# Side-chain chemistry at an antibody interface with PqqD

The target was PqqD from Pseudonocardia, a peptide chaperone in pyrroloquinoline quinone biosynthesis.

Target sequence: MREISGDARPRLGPHVRMRPDRATGGYVLLGPETVVVLNQTGHAVLRLCDGERTVDQIVTSLVAGFDGAEEQTIRGQVHDYLARLADRNLVAL

Starting antibody Fv: VH: EVTLKESGPALVKPTQTLTLTCTFSGFSLSEDGEGVGWIRQPPGKALEWLANIYSNDLKFYNPSLKNRLTISKDTSKNQVVLTMTNMDPVDTATYYCARLELLYIDVWGQGTMVTVSS VL: DIQMTQSPSSLSASVGDRVTITCLASEDIDSALAWYQQKPGKAPKLLIYAASTLESGVPSRFSGSGSGTDYTLTISSLQPEDFATYYCQQYFITPLTFGGGTKVEIK

Structure prediction before any mutation:
Amino acid sequence: MREISGDARPRLGPHVRMRPDRATGGYVLLGPETVVVLNQTGHAVLRLCDGERTVDQIVTSLVAGFDGAEEQTIRGQVHDYLARLADRNLVAL
Amino acid sequence: EVTLKESGPALVKPTQTLTLTCTFSGFSLSEDGEGVGWIRQPPGKALEWLANIYSNDLKFYNPSLKNRLTISKDTSKNQVVLTMTNMDPVDTATYYCARLELLYIDVWGQGTMVTVSS
Amino acid sequence: DIQMTQSPSSLSASVGDRVTITCLASEDIDSALAWYQQKPGKAPKLLIYAASTLESGVPSRFSGSGSGTDYTLTISSLQPEDFATYYCQQYFITPLTFGGGTKVEIK
């Protein structure tokens, strides 16, 4: 599993964009030859990946935005999502 | 009611190009978020995804076949066309067109059997 | 590419039996999984999407469960019209991939 520093400033990879899908009300991540279906957590994480926020700041923002969320659980989900997408060049760390 | 129907030749010779047309009703590819895909199934075997096309003309192909496939749409006719080059007997299958909800299939066409004879 | 391993490849069952079919993904697919039913000579039909959500009109004896890499389709009491081949499909990431199918036959 790729390690991700709390100081990293993630952003979407080159030619990667996030789009809503009106038919389902969900979101997708579009790369040059790849589509990824985002669940609610993935969307919440990736909307904060602006290249300016650190991973630590993203975690803090998500903990504040989800009722009953525990920081360690959110941190695990953020790291897992970012690592999987970085491995596919959809996120740059 | 959403329906899709595949049309094209039942028999193709090796090396020829297959052209299949999907004619559908009950939705339009002028509507944002709509998509049509193609899937095939060799006799007695599993399903294989071929290609998707969406209302915004975004296209995705199975990478194992991408040099052989071309997908296009004619929104005014409610049609999607799949072209597959260099046909081989292993390409013998039932070919389905389908309406997509995002990336899964909610409505399938009847399918059309294409035999590639050597 | 994400490989989908479906088991068993076939099974024999009687009307009224509880039937379970498993689908194993080669990587986490975030519950982006559909199940299809296909009767001989017919096109597949969507049963379940998002791993556990029944498509409209599908009988409640069908249920889906699982997360991550492991998913299950259950038929709680098999009916005569349920003898068919069942396929799972991941739709988390392209290329879209299907399981090999499970043929459910009358005993």

The site centered on a target strand bearing Val35, Val36 and Val37. The heavy chain faced the strands and loops around target Arg19, Arg22 and Leu30, while the light chain reached helical target residues Arg84 and Arg88. Antibody residues are labelled heavy or light, and numbering is sequential along each chain. Every structure and outcome here was computed, and none was measured.

## The edges of the site

Light Y91P replaced a CDR-L3 tyrosine that only grazed target Val37. Our calculations indicated that it disfavored complex formation relative to the starting design, which remained the current lead. No reliable pose emerged, so contacts could not explain the loss, although proline may have distorted the loop.

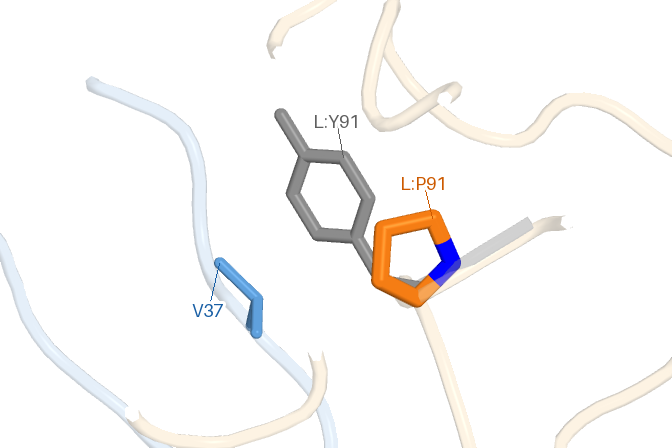
Light Y91P beside target Val37, with the old side chain gray, the new one orange and the target blue. Dashes in these pictures mark polar contacts in a single prediction; the text goes by what most predictions agree on, which may be fewer bonds.

Heavy N56D changed a CDR-H2 asparagine that had no consistent target contact. In the model, it rendered the antibody stickier toward the target, and this variant became the current lead. The aspartate formed a salt bridge with target Arg19, suggesting that the gain came from adding complementary charge at nearly constant size.

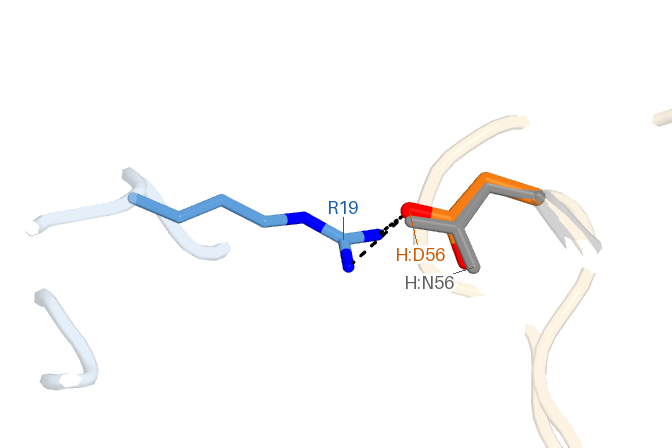
Heavy N56D with target Arg19.

## The central strand and its flanks

Light D28E, F92N and T94V came together. Light Asp28 had paired with target Arg84, while light Phe92 and Thr94 had lain against the central strand, making backbone hydrogen bonds to target Val37 and Val35, respectively. The combination was predicted to reduce affinity sharply and was set aside. It had no dependable pose. Losing an aromatic ring and a hydroxyl may have loosened the strand pairing, but no substitution could be singled out.

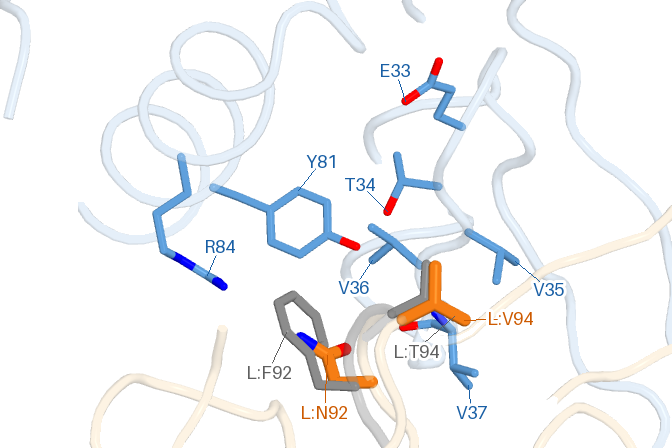
Light T94V and F92N with target Glu33 through Val37, Tyr81 and Arg84.

Another variant joined heavy F60Q and L103F with light I93L. Heavy Phe60 had touched target Glu33 and Val35; heavy Leu103, target Val35 and Val37; and light Ile93, target Thr34, Val36 and Arg88. Calculations indicated that the set strongly disfavored complex formation, and it was dropped. The pose was uncertain, though altering three packing residues at once plausibly spoiled the fit.

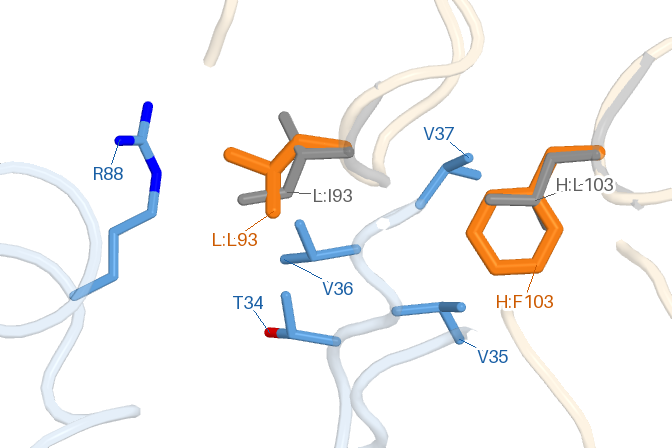
Heavy L103F and light I93L, laid onto the earlier design's pose, with target Thr34 through Val37 and Arg88.

Heavy D32P and L58I were combined with light Y91F. Heavy Asp32 had formed a salt bridge with target Arg22, heavy Leu58 had brushed target Arg17, Arg19 and Leu30, and light Tyr91 had skimmed target Val37. The modelled antibody became less sticky, so the current lead stood. The proline kept only marginal contact with target Arg22, the other two positions stayed peripheral, and packing shifted elsewhere. The lost bridge was a doubtful explanation on its own, and loop shape may have mattered.

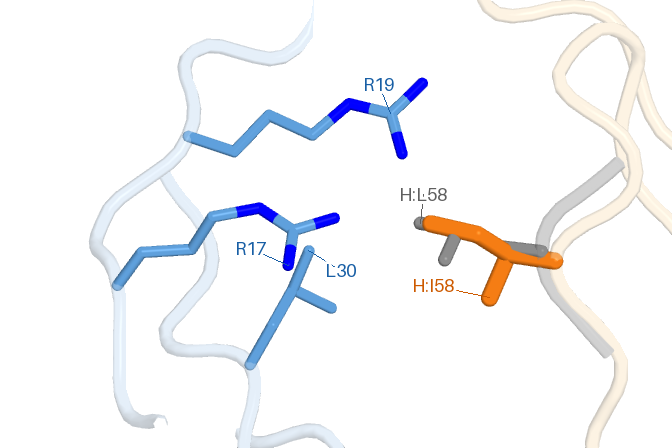
Heavy L58I with target Arg17, Arg19 and Leu30.

Light F92W enlarged the ring resting on target Val36. It was predicted to enhance affinity over the current lead and was carried forward. Tryptophan retained that packing and the backbone bond to target Val37, and also reached target Arg84 and Arg88. Its broader ring probably helped by spanning strand and helix, since aromatic faces pack well against arginine.

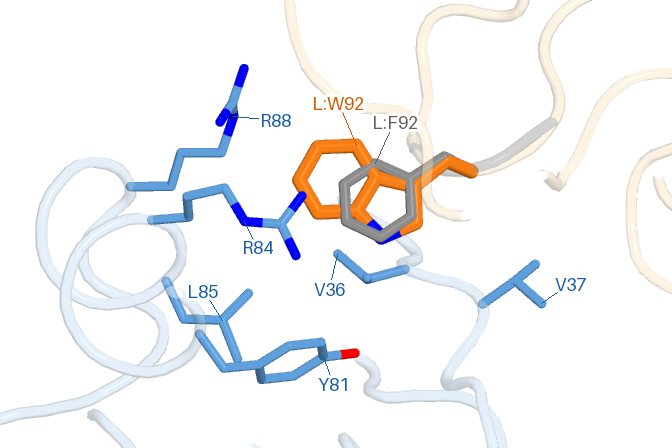
Light F92W with target Val36, Val37, Arg84 and Arg88.

## The charged rim and the packing it surrounds

Heavy E101R reversed the charge of a CDR-H3 glutamate that touched target Thr24 and sat near target Asp21. Our calculations indicated that it favored complex formation, and it joined the current lead. Arginine lay against target Ala23 and Thr24. No salt bridge appeared, so relief of repulsion between the two acids, perhaps with the added packing, was the likely benefit.

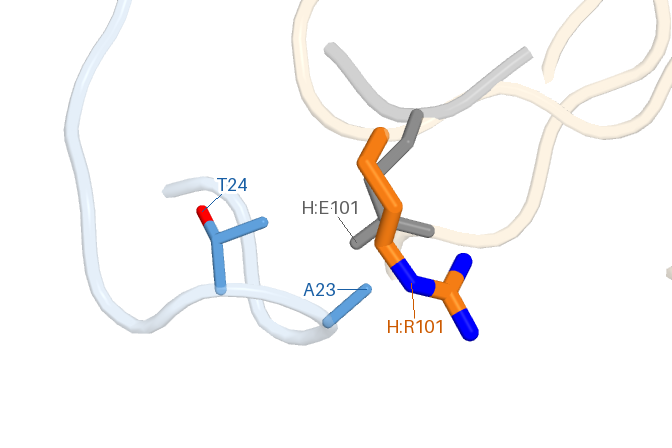
Heavy E101R with target Ala23 and Thr24.

Light E27D shortened a CDR-L1 acid paired with target Arg88. It left the modelled antibody about as sticky as before and was not adopted. The salt bridge survived, suggesting that the flexible arginine accommodated either length.

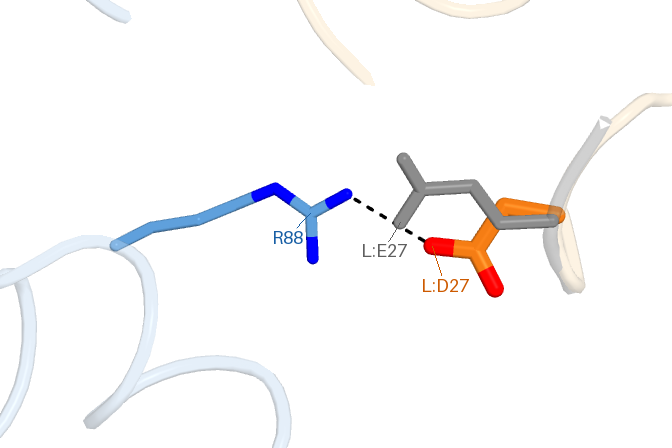
Light E27D with target Arg88.

Heavy L58K accompanied light W92F and T94I. In the current lead, heavy Leu58 rested on target Arg19 and Leu30, light Trp92 on target Val36 and Arg88, and light Thr94 on target Val35. The trio was predicted to reduce affinity and was discarded. Lysine only grazed target Gly31, phenylalanine lost target Arg88, and isoleucine lacked threonine's side-chain hydrogen bond to the target Val35 backbone, although its own backbone bonded to target Thr34. Any of these losses could have contributed.

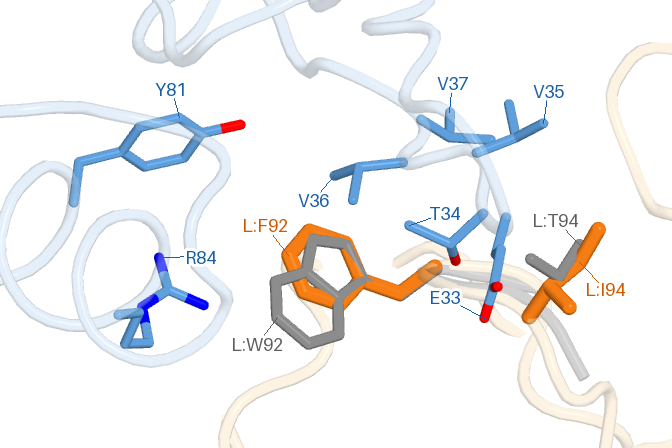
Light W92F and T94I with target Glu33 through Val37, Tyr81 and Arg84.

## The heavy-chain face

Heavy L103I reshaped the leucine covering target Val35 and Val37. Calculations indicated that it disfavored complex formation, so leucine stayed. Isoleucine contacted only target Val37. Branching closer to the backbone apparently kept an equally hydrophobic side chain from covering both valines.

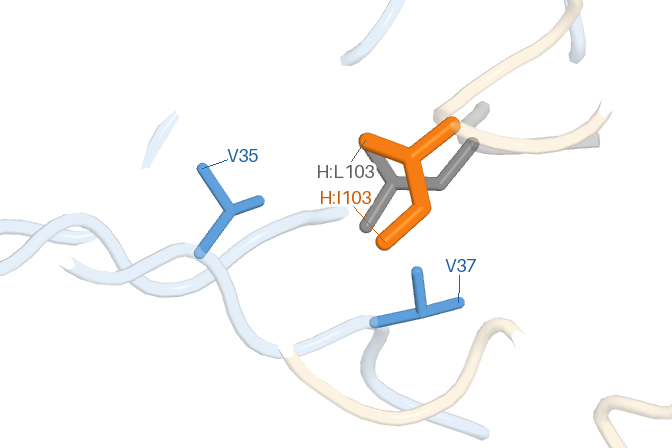
Heavy L103I with target Val35 and Val37.

Heavy L102Y replaced the neighboring leucine, which touched target Asp21, Thr24 and Val37. The antibody was predicted to be scarcely more or less sticky, and the current lead was retained. Tyrosine met target Asp21, Val28 and Val35, while light Asp30 gained contact with target Asn39 and heavy Arg101 lost target Thr24. The gains and losses seemed to cancel.

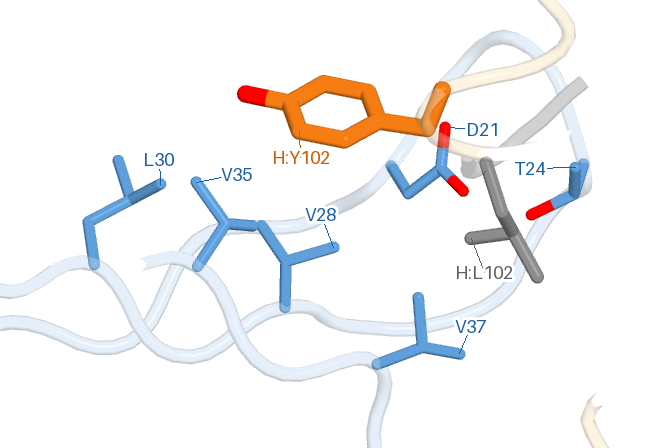
Heavy L102Y with target Asp21, Thr24, Val28, Val35 and Val37.

Heavy D32S and F60R were tried with light D30N. The heavy and light aspartates had formed salt bridges with target Arg22 and Arg84, respectively, and heavy Phe60 had covered target Leu30 and Val35. The variant was predicted to roughly preserve affinity and was not kept. Both bridges disappeared, but serine still touched target Arg22 and asparagine hydrogen-bonded to target Arg84. Heavy Arg60 lay along target Glu33 through Val35 and bonded to the backbone of target Gly31 and Thr34, possibly compensating.

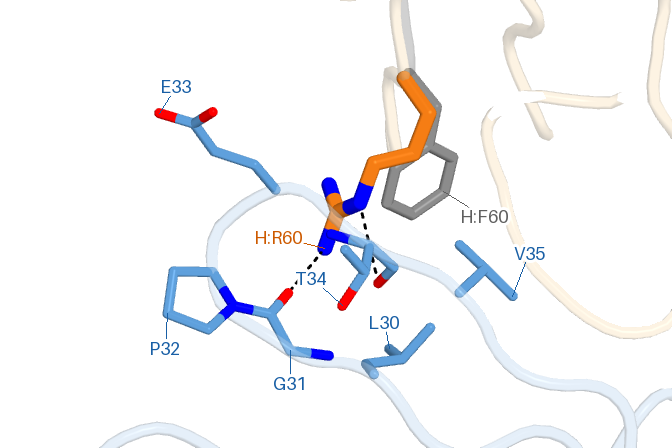
Heavy F60R with target Leu30 through Val35.

Heavy G33S added a side chain where CDR-H1 skimmed target Asp21, Arg22 and Ala23. Our calculations indicated that it was essentially neutral toward complex formation, and glycine remained. Serine fitted against all three and hydrogen-bonded to the target Arg22 backbone. These added contacts did not explain the flat result; the cost of removing water from polar groups may have offset them.

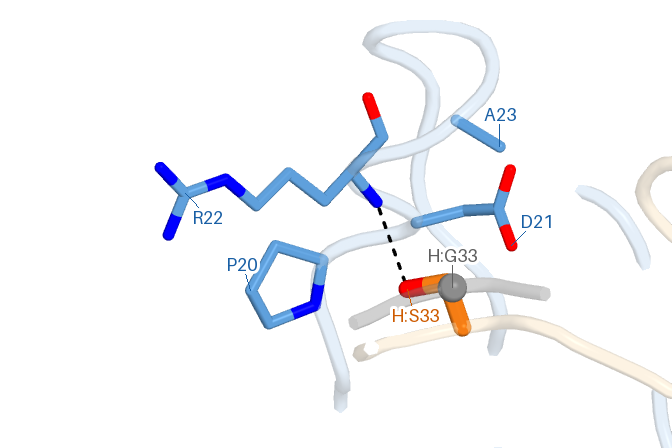
Heavy G33S with target Pro20 through Ala23.

## Polar contacts across both chains

Heavy L58Y and F60V came with light D28Q. Heavy Leu58 had contacted target Arg19 and Leu30, and heavy Phe60 target Leu30 and Val35. Light Asp28 had paired with target Arg84 but also lay near the like-charged target Asp80. Together the substitutions rendered the modelled antibody stickier, and all three entered the current lead.

Tyrosine covered target Leu30 and Val35 and hydrogen-bonded to the backbone of target Gly31 and Thr34, while valine kept contact with target Val35. Glutamine still touched target Arg84, shedding both the salt bridge and the nearby repulsion. Heavy Tyr54 also gained packing against target Arg19, and heavy Asp56 a bridge to target Arg17. The smaller valine may have made room for tyrosine, but the individual contributions were not separated.

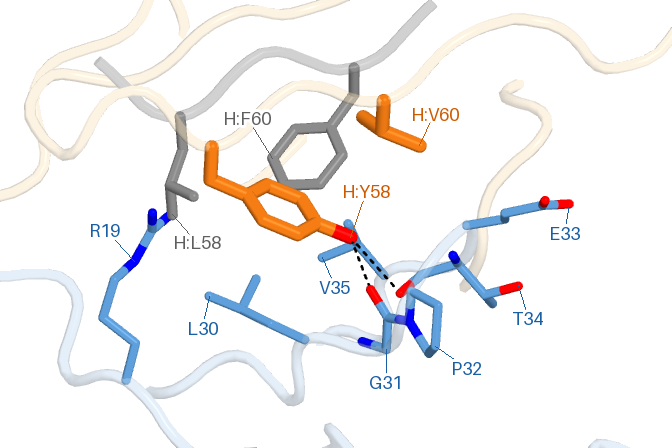
Heavy L58Y and F60V with target Arg19 and Leu30 through Val35.

Heavy D32E lengthened the acid paired with target Arg22. It was predicted to leave affinity about unchanged and was not adopted. Glutamate kept the packing without the salt bridge, suggesting that this bridge contributed little.

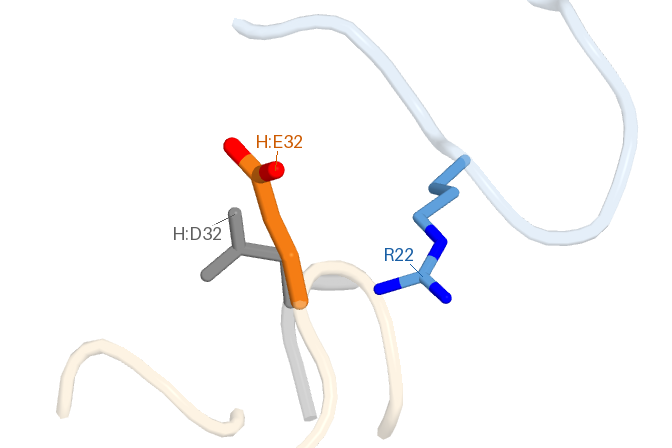
Heavy D32E with target Arg22.

Light T94L replaced the threonine that held target Val35 through packing and through both backbone and side-chain hydrogen bonds. Calculations indicated that it disfavored complex formation, so threonine stayed. Leucine kept the packing and backbone pairing and added a backbone bond to target Thr34, but the hydroxyl's bond vanished, as did contacts made by heavy Tyr54, heavy Val60 and light Ile93. A need for a small hydroxyl-bearing residue would also fit the earlier combinations containing valine or isoleucine here.

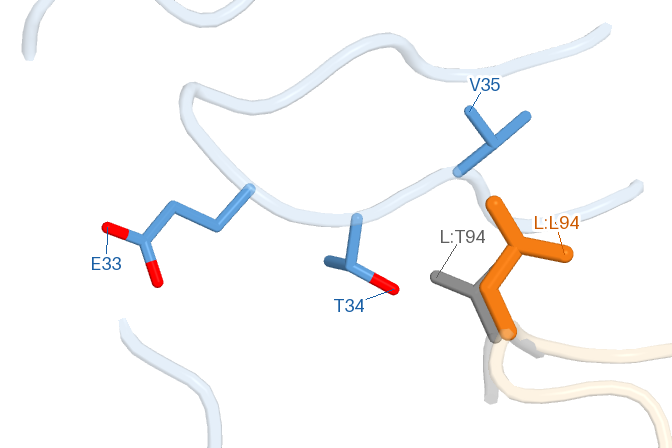
Light T94L with target Glu33, Thr34 and Val35.

## The whole interface

The best design carried heavy N56D, L58Y, F60V and E101R with light D28Q and F92W, and its predicted binding ranked far above that of the start.

Its sequence: VH: EVTLKESGPALVKPTQTLTLTCTFSGFSLSEDGEGVGWIRQPPGKALEWLANIYSDDYKVYNPSLKNRLTISKDTSKNQVVLTMTNMDPVDTATYYCARLRLLYIDVWGQGTMVTVSS VL: DIQMTQSPSSLSASVGDRVTITCLASEQIDSALAWYQQKPGKAPKLLIYAASTLESGVPSRFSGSGSGTDYTLTISSLQPEDFATYYCQQYWITPLTFGGGTKVEIK

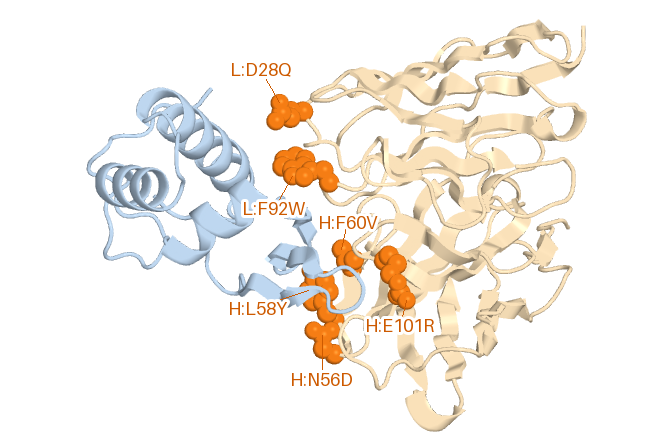
The whole final complex, with the target pale blue, the antibody pale orange and side chains that differ from the start as orange spheres.

The predictions favored a binder anchored on target Val35 through Val37. That meant backbone pairing from CDR-L3, a broad aromatic at light 92 reaching the helix, threonine at light 94, and leucine at heavy 103 covering two valines. Around this core, they favored an acid at heavy 56 facing target Arg17 and Arg19, and arginine over glutamate at heavy 101 near target Asp21. Heavy Tyr58, heavy Val60 and light Gln28 were favored as a group.

The single substitutions at light 27 and heavy 32, 33 and 102 made little predicted difference, even when they added contacts. What the predictions argued against was proline at light 91, isoleucine at heavy 103, and a purely hydrophobic side chain in place of light Thr94.